Designing an antibody Fv against an archaeal Trm112 family protein

The target is a small Trm112 family protein from a Nitrosopumilales archaeon. The site lies toward its C-terminus, across helices and the loop that links them.

Target sequence: MRRSMLDILACPIDKYYPLELIEIDTAEDKIIKENVIKEGILFCSQCSRFYPIIEEIPVMLPDELRDKEKDIQFLQKWQEKIPSKIIKNGNPWHL

Starting Fv: VH: EVHLQQSGPELVKPGASVKMSCKTSGYTSTTYRIHWMKQSHGKSLEWIGGILSNTGETTYNQKFKVRATLTVGRSSSTAYMDLRSLTSEDSAVYYCVRTPNIKGKLYVVWGAGTTVTVSS VL: DIVLTQSPGSLTVSLGQRATISCRASESLKISSTNFLHWYQQKPGQSPKLLIYRASKLAFGIPARFNGSGSGTDFALTINPVEADDVATYFCQQNLFLRFTFGGGTKLEIK

Predicted structure:
Amino acid sequence: MRRSMLDILACPIDKYYPLELIEIDTAEDKIIKENVIKEGILFCSQCSRFYPIIEEIPVMLPDELRDKEKDIQFLQKWQEKIPSKIIKNGNPWHL
Amino acid sequence: EVHLQQSGPELVKPGASVKMSCKTSGYTSTTYRIHWMKQSHGKSLEWIGGILSNTGETTYNQKFKVRATLTVGRSSSTAYMDLRSLTSEDSAVYYCVRTPNIKGKLYVVWGAGTTVTVSS
Amino acid sequence: DIVLTQSPGSLTVSLGQRATISCRASESLKISSTNFLHWYQQKPGQSPKLLIYRASKLAFGIPARFNGSGSGTDFALTINPVEADDVATYFCQQNLFLRFTFGGGTKLEIK
């Protein structure tokens, strides 16, 4: 995900803007001269939902389309880097 | 390879404070969580709390929250634990711990421990 | 807090025999398919060493004679066959919700 996309993204559930970005793995794209988020989280401070960014793609889906097993595995993978408000209290599920 | 270097042993009197350190090296990450554990001689481990390196966000075991303070020096890659109002029950080995995930595998890295002895 | 109850407190076995250590949690440690229960070995004067993570997965460099089993609230560590190097204290540990608790430990001895 390009960091500049944060300016236009809102929570797909409650429309809250802006979302908080948690950067886990980033790189500079030397062609566009912009940081690209390879792994990260978009977090809604209003409803406490988190949305993984996996291989540059944000997973911004309603709860019923989310994959609980994959989401739990993502949180475990990066638990050393993810704030406790998401790890302990994030929606739709947490560790 | 991740390594944790802890400060040396402390001999202190009851009522004193101690501040110990845990420096991370080897694997270069700017964001990681340091956990602190207490082990009294011949006993199991107790979790004291954890701290996130980039924000200083802390989580405490309520048993220790009143007397323990966790901090980080971001530029030095060093986490600190300050224990206050020490009693003989605080005599223990104190560990710092990281739990990195590398290529989908869980790793657990322990410091060598800081021995605190509280004597009258 | 989630209480972990280990049994036995101490265990004496002959070389080459099986040792089994149990750990019972006061609440389920399972979220989805994952159990947040881990096993450690600690020898005198040393830091704990991870043996088994997520109930049943071998940690890096741990021999296959260590086996973890169980789910939910009931877990076991099996050492088969027991070797001389296995003289140590063994702990179960949970980290559900970033709150860590440990079992009381099991001291393994060889007769």

Every structure and every effect on binding described here is computed by a prediction model rather than measured. Antibody residues are marked HC (heavy chain) or LC (light chain) and numbered sequentially along each chain; unmarked residues are the target's.

At the start, the heavy chain covers the stretch from Glu80 to Ser84, while the light chain meets Glu69, Gln76 and the terminal Leu95. Each variant is built on the current lead and compared with it, beginning with the starting Fv.

What happens with tyrosine in place of HC Arg33, asparagine in place of HC Arg98 and glycine in place of LC Phe36? HC Arg33 hydrogen-bonds to the backbone of Glu80 and Ile82, HC Arg98 forms a salt bridge with Glu80, and LC Phe36 rests on Gln76 and Leu95. The variant is predicted to be very harmful. No reliable complex emerges, perhaps because positive charge near Glu80 and an aromatic surface vanish together.

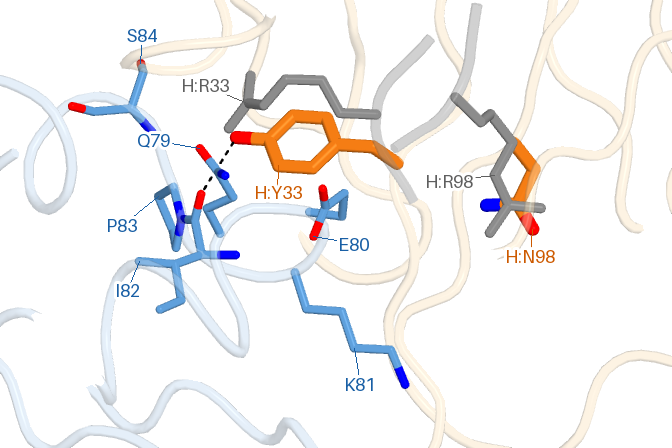
Tyrosine at HC 33 and asparagine at HC 98 near Glu80 and Ile82, with old side chains gray, new ones orange and target residues blue. Dashes in these pictures mark polar contacts in a single prediction; the description keeps to bonds found in a majority of the models.

How does the Fv fare with glycine in place of both HC Ser29 and HC Arg33, and aspartate in place of LC Arg54? HC Ser29 hydrogen-bonds to Lys81, HC Arg33 holds the loop backbone, and LC Arg54 grazes Gln76. This set is predicted to be severely damaging. Its placement is uncertain, and the loss of HC Arg33 is a plausible but unisolated cause.

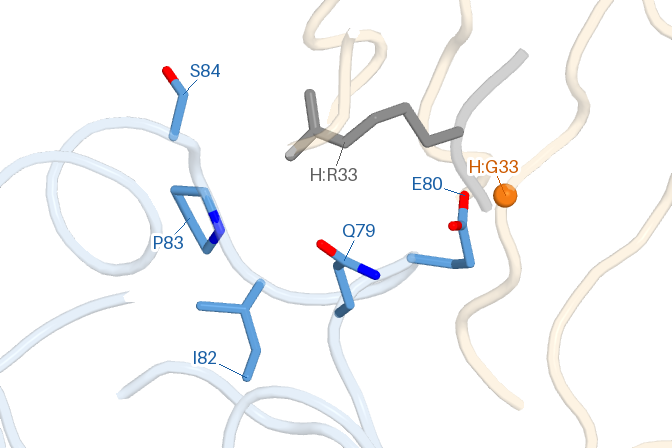
Glycine at HC 33 beside Gln79, Glu80 and Ile82.

What about valine in place of LC Ser32 and serine in place of LC Phe97? The old serine hydrogen-bonds to Glu69, and the phenylalanine lies against His94 and Leu95. The pair is predicted to be very harmful, with no dependable binding geometry. Valine lacks the hydroxyl and serine lacks the ring, so either could contribute.

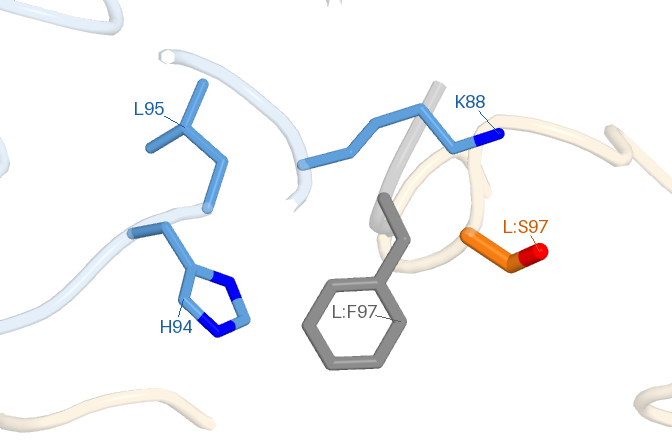
Serine at LC 97 near His94 and Leu95, overlaid on the earlier design's pose.

What follows from aspartate in place of HC Pro100, valine in place of LC Ile31 and isoleucine in place of LC Phe97? The proline brushes Glu80, LC Ile31 contacts Ile72 and Leu95, and the phenylalanine covers His94 and Leu95. Together they are predicted to be highly damaging. The model cannot settle on a complex; an acid beside Glu80 may be repelled, and the smaller hydrophobic groups may fit loosely.

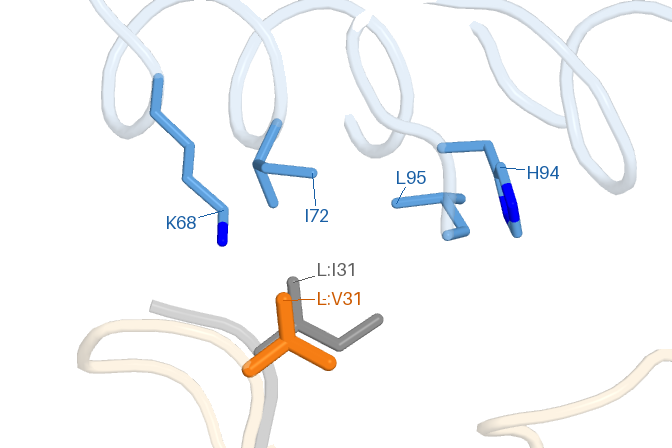
Valine at LC 31 near Ile72 and Leu95, overlaid on the earlier pose.

What is the effect of tryptophan in place of HC Leu52, tyrosine in place of HC Arg98 and valine in place of LC Leu96? HC Leu52 sits on Lys81 and Pro83, the arginine pairs with Glu80, and LC Leu96 just reaches Leu95. The combination is predicted to be very harmful. With no trustworthy structure, crowding by tryptophan and loss of the salt bridge remain conjectures.

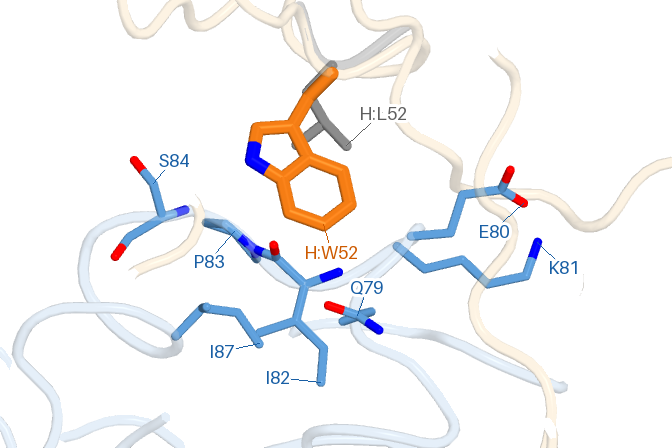
Tryptophan at HC 52 near Lys81 and Pro83, overlaid on the earlier pose.

How does valine do in place of both HC Thr31 and LC Ser32? The threonine lies against Lys81 and makes a backbone hydrogen bond with it, while the serine bonds to Glu69. This variant is predicted to be severely damaging and has no clear docking position. Removing both hydroxyls may be too much for the starting interface.

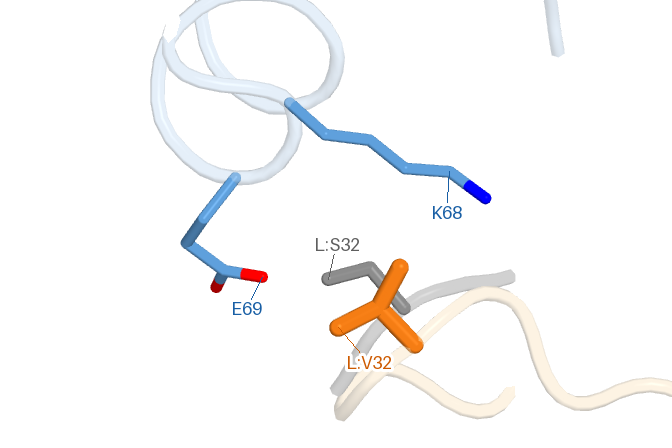
Valine at LC 32 near Lys68 and Glu69, overlaid on the earlier pose.

What comes of asparagine in place of LC Ile31 and glutamine in place of LC Arg54? The isoleucine nestles against Ile72 and Leu95, and the arginine has only glancing contact with Gln76. These substitutions are predicted to be very harmful. The complex is unresolved, though a polar amide would plausibly suit that hydrophobic patch poorly.

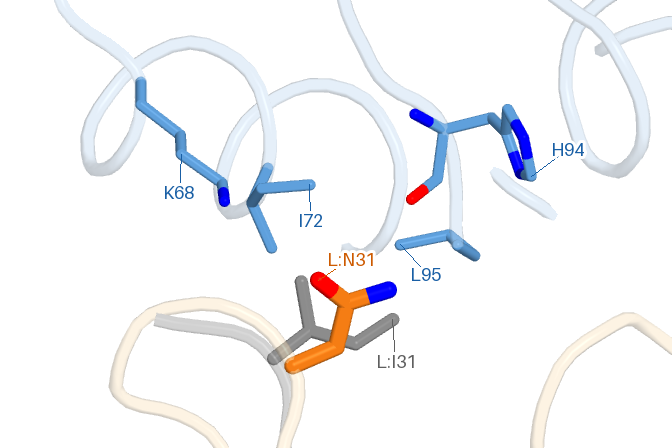
Asparagine at LC 31 near Ile72 and Leu95, overlaid on the earlier pose.

And leucine in place of LC Ile31, with valine in place of LC Ser32? These neighbors contact Ile72 and Leu95, and Glu69, respectively. The change is predicted to be highly damaging, again without a credible complex. Leucine is a conservative replacement, so suspicion falls on the valine, which has yet to be seen alone.

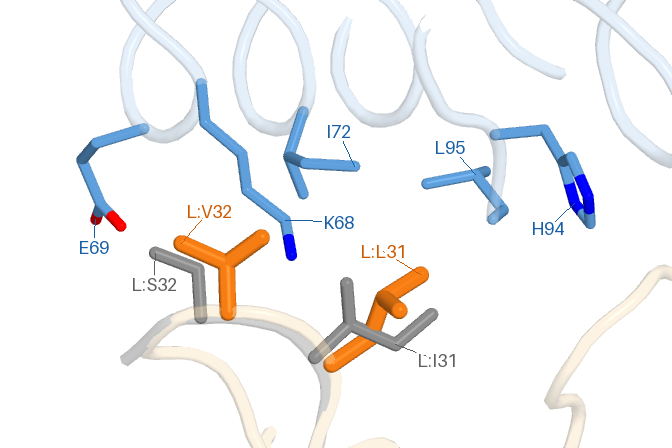
Leucine at LC 31 and valine at LC 32 near Glu69, Ile72 and Leu95, overlaid on the earlier pose.

What do phenylalanine in place of HC Tyr32, tryptophan in place of HC Glu57 and isoleucine in place of HC Pro100 do? The tyrosine leans on Glu80, the proline skims it, and the glutamate hydrogen-bonds to the side chain and backbone of Ser84. The trio is predicted to be very harmful. Its geometry is uncertain, but tryptophan could hardly accept hydrogen bonds as a carboxylate does.

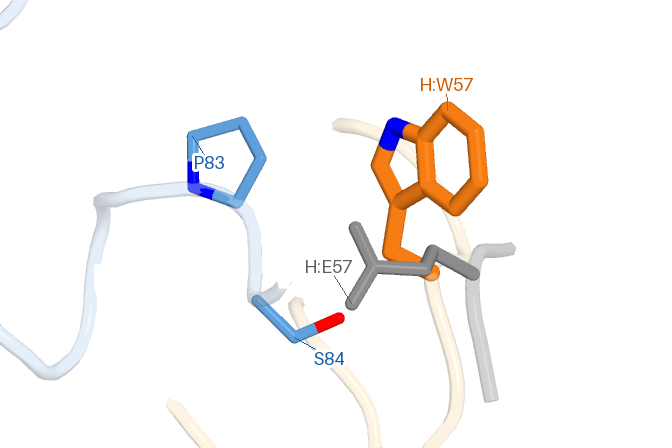
Tryptophan at HC 57 near Pro83 and Ser84, overlaid on the earlier pose.

What results from histidine in place of HC Tyr32 and serine in place of LC Phe97? The original rings rest on Glu80 and on His94 and Leu95, respectively. The pair is predicted to be harmful, though less severely than the preceding variants. There are no reliable contacts to explain the result.

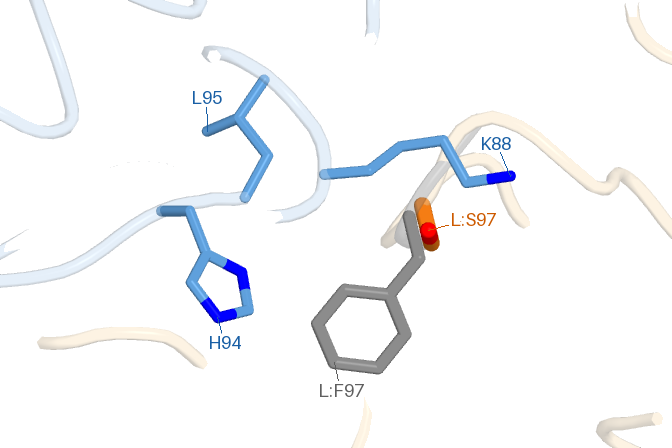
Serine at LC 97 near Lys88, His94 and Leu95, overlaid on the earlier pose.

What if aspartate goes in place of HC Glu57, alongside serine in place of LC Phe97? The glutamate bonds to Ser84, and the phenylalanine covers His94 and Leu95. This variant is predicted to be helpful and becomes the current lead. The shorter acid keeps the bonding to Ser84, LC Ser97 hydrogen-bonds to the Leu95 backbone, and HC Arg33 gains a bond to the Gln79 backbone. The smaller side chains may let the Fv seat better. Since the same serine appeared in unfavorable variants, its effect seems to depend on its partners.

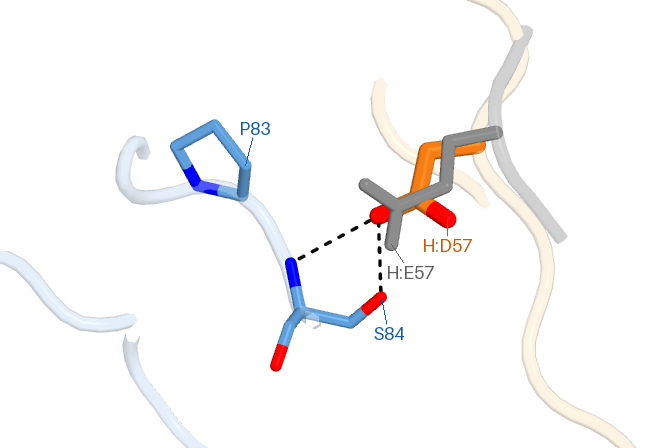
Aspartate at HC 57 beside Pro83 and Ser84.

How does this lead respond to isoleucine in place of both HC Thr55 and HC Thr99, and tyrosine in place of LC Asn95? HC Thr55 has no lasting target contact, HC Thr99 makes a backbone hydrogen bond with Glu80, and the asparagine grazes Gln79. The set is predicted to be advantageous, and all three are carried forward. HC Ile55 meets Pro83, HC Ile99 trades the hydrogen bond for packing against Glu80, and LC Tyr95 lies along Gln79 and Glu80, hydrogen-bonding to the latter. HC Asn101 also gains contact with Trp78 and a bond to the Lys77 backbone. Fuller coverage of the loop probably helps, though no substitution can be credited alone.

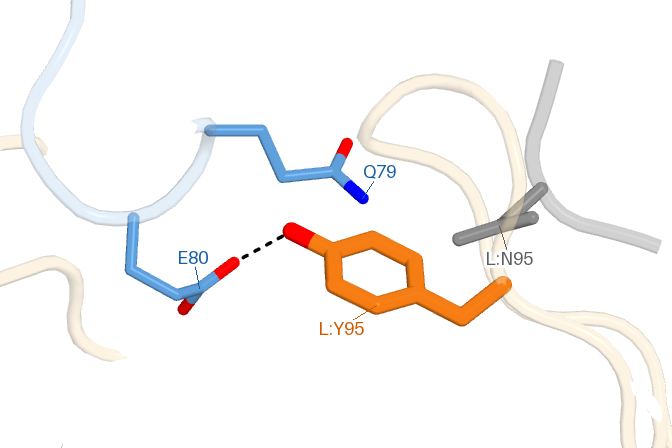
Tyrosine at LC 95 beside Gln79 and Glu80.

What changes with valine in place of HC Thr31, alanine in place of HC Ser53 and asparagine in place of LC Phe36? The threonine touches and bonds to Lys81, the serine makes no steady contact, and the phenylalanine now rests only on Gln76. The variant is predicted to be helpful and takes over as the current lead. LC Asn36 hydrogen-bonds to Gln76, an amide pairing that may outweigh what is lost: HC Val31 keeps only the packing on Lys81, and HC Ser29 loses its bond to that lysine. HC Ala53 stays clear of the target. The valine, earlier part of a damaging pair, is evidently acceptable here.

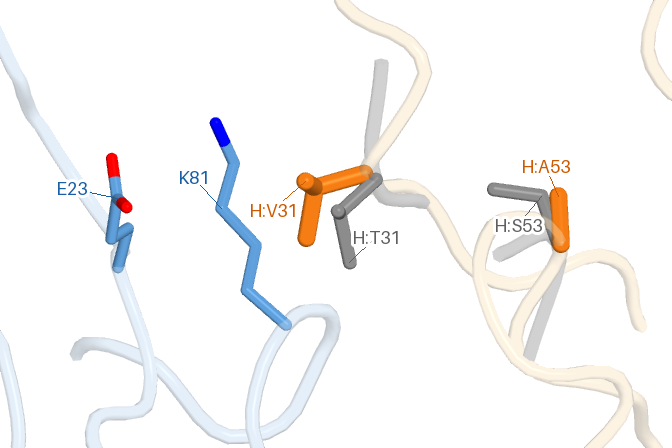
Valine at HC 31 and alanine at HC 53, with Glu23 and Lys81.

Where do asparagine in place of HC Gly104 and leucine in place of LC Ile31 take the design? The glycine has no regular contact, and the isoleucine now sits against Gln76. The pair is predicted to be harmless but no real gain, so the current lead stays. Leucine reaches both Ile72 and Gln76, while the asparagine stays off the target. HC Ser29 regains its bond to Lys81 and LC Ser32 loses contact with Glu69, shifts that may offset each other.

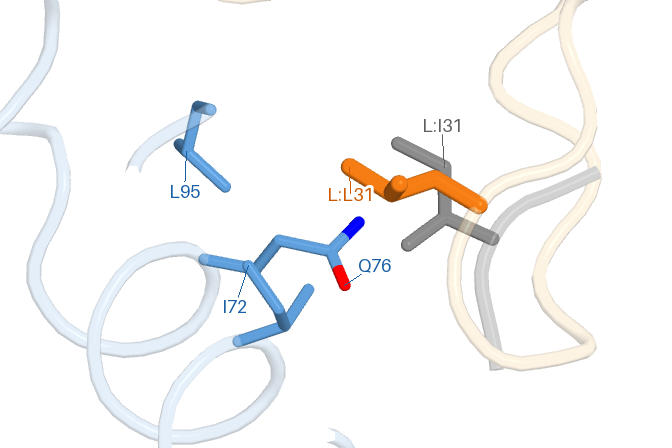
Leucine at LC 31 near Ile72, Gln76 and Leu95.

What about lysine in place of HC Tyr107 and valine in place of LC Ser32? The tyrosine has no steady contact, and the serine now touches Glu69 and Gln73 without hydrogen bonding. The variant is predicted to be tolerated, about level with the current lead, and is not kept. Valine contacts only Glu69, and the lysine does not engage the target. Unlike in the starting Fv, the serine has no hydrogen bond to lose, which may explain why valine now costs little.

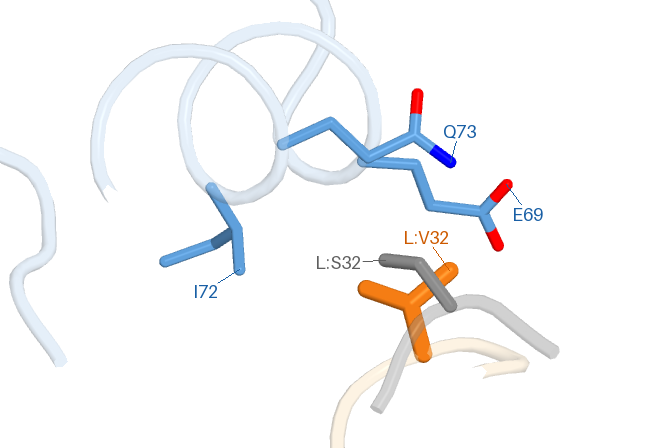
Valine at LC 32 near Glu69, Ile72 and Gln73.

The best design overall carries HC Val31, Ala53, Ile55, Asp57 and Ile99, with LC Asn36, Tyr95 and Ser97. It is predicted to bind far better than the start, with a confidently modelled interface.

Final Fv: VH: EVHLQQSGPELVKPGASVKMSCKTSGYTSTVYRIHWMKQSHGKSLEWIGGILANIGDTTYNQKFKVRATLTVGRSSSTAYMDLRSLTSEDSAVYYCVRIPNIKGKLYVVWGAGTTVTVSS VL: DIVLTQSPGSLTVSLGQRATISCRASESLKISSTNNLHWYQQKPGQSPKLLIYRASKLAFGIPARFNGSGSGTDFALTINPVEADDVATYFCQQYLSLRFTFGGGTKLEIK

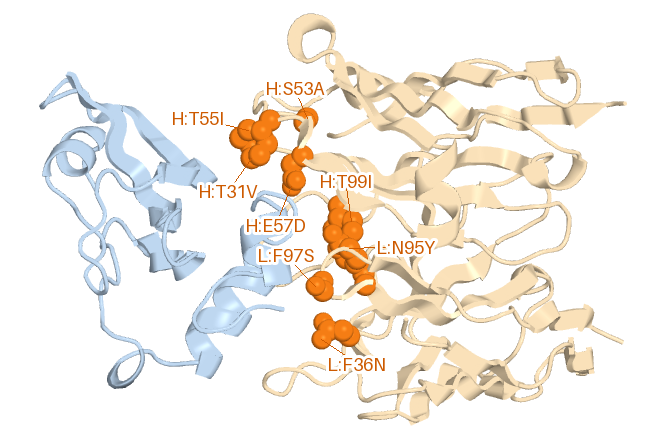
The final complex, with the target pale blue, the binder pale orange and side chains that differ from the start as orange spheres.

The predictions favor a binder that encloses the stretch from Gln79 to Ser84. Around Glu80, they favor HC Arg33 bonding to the backbone, hydrogen-bonding side chains at HC His35 and LC Tyr95, and packing from HC Ile99. Lys81 and Pro83 suit aliphatic groups at HC 31, 52 and 55, and Ser84 suits a short acid at HC 57. On the flank, they favor an amide at LC 36 facing Gln76, isoleucine or leucine at LC 31, a small polar LC 97 by Leu95, and LC Leu98 against Ile87 and Lys88.

They argue against replacing HC Arg33 or HC Arg98, putting tryptophan at HC 52 or 57, and removing a hydroxyl that is bonded to Glu69. These cautions are tentative, because each comes from combined substitutions on the starting Fv, and a residue found in a damaging combination can be acceptable in another setting.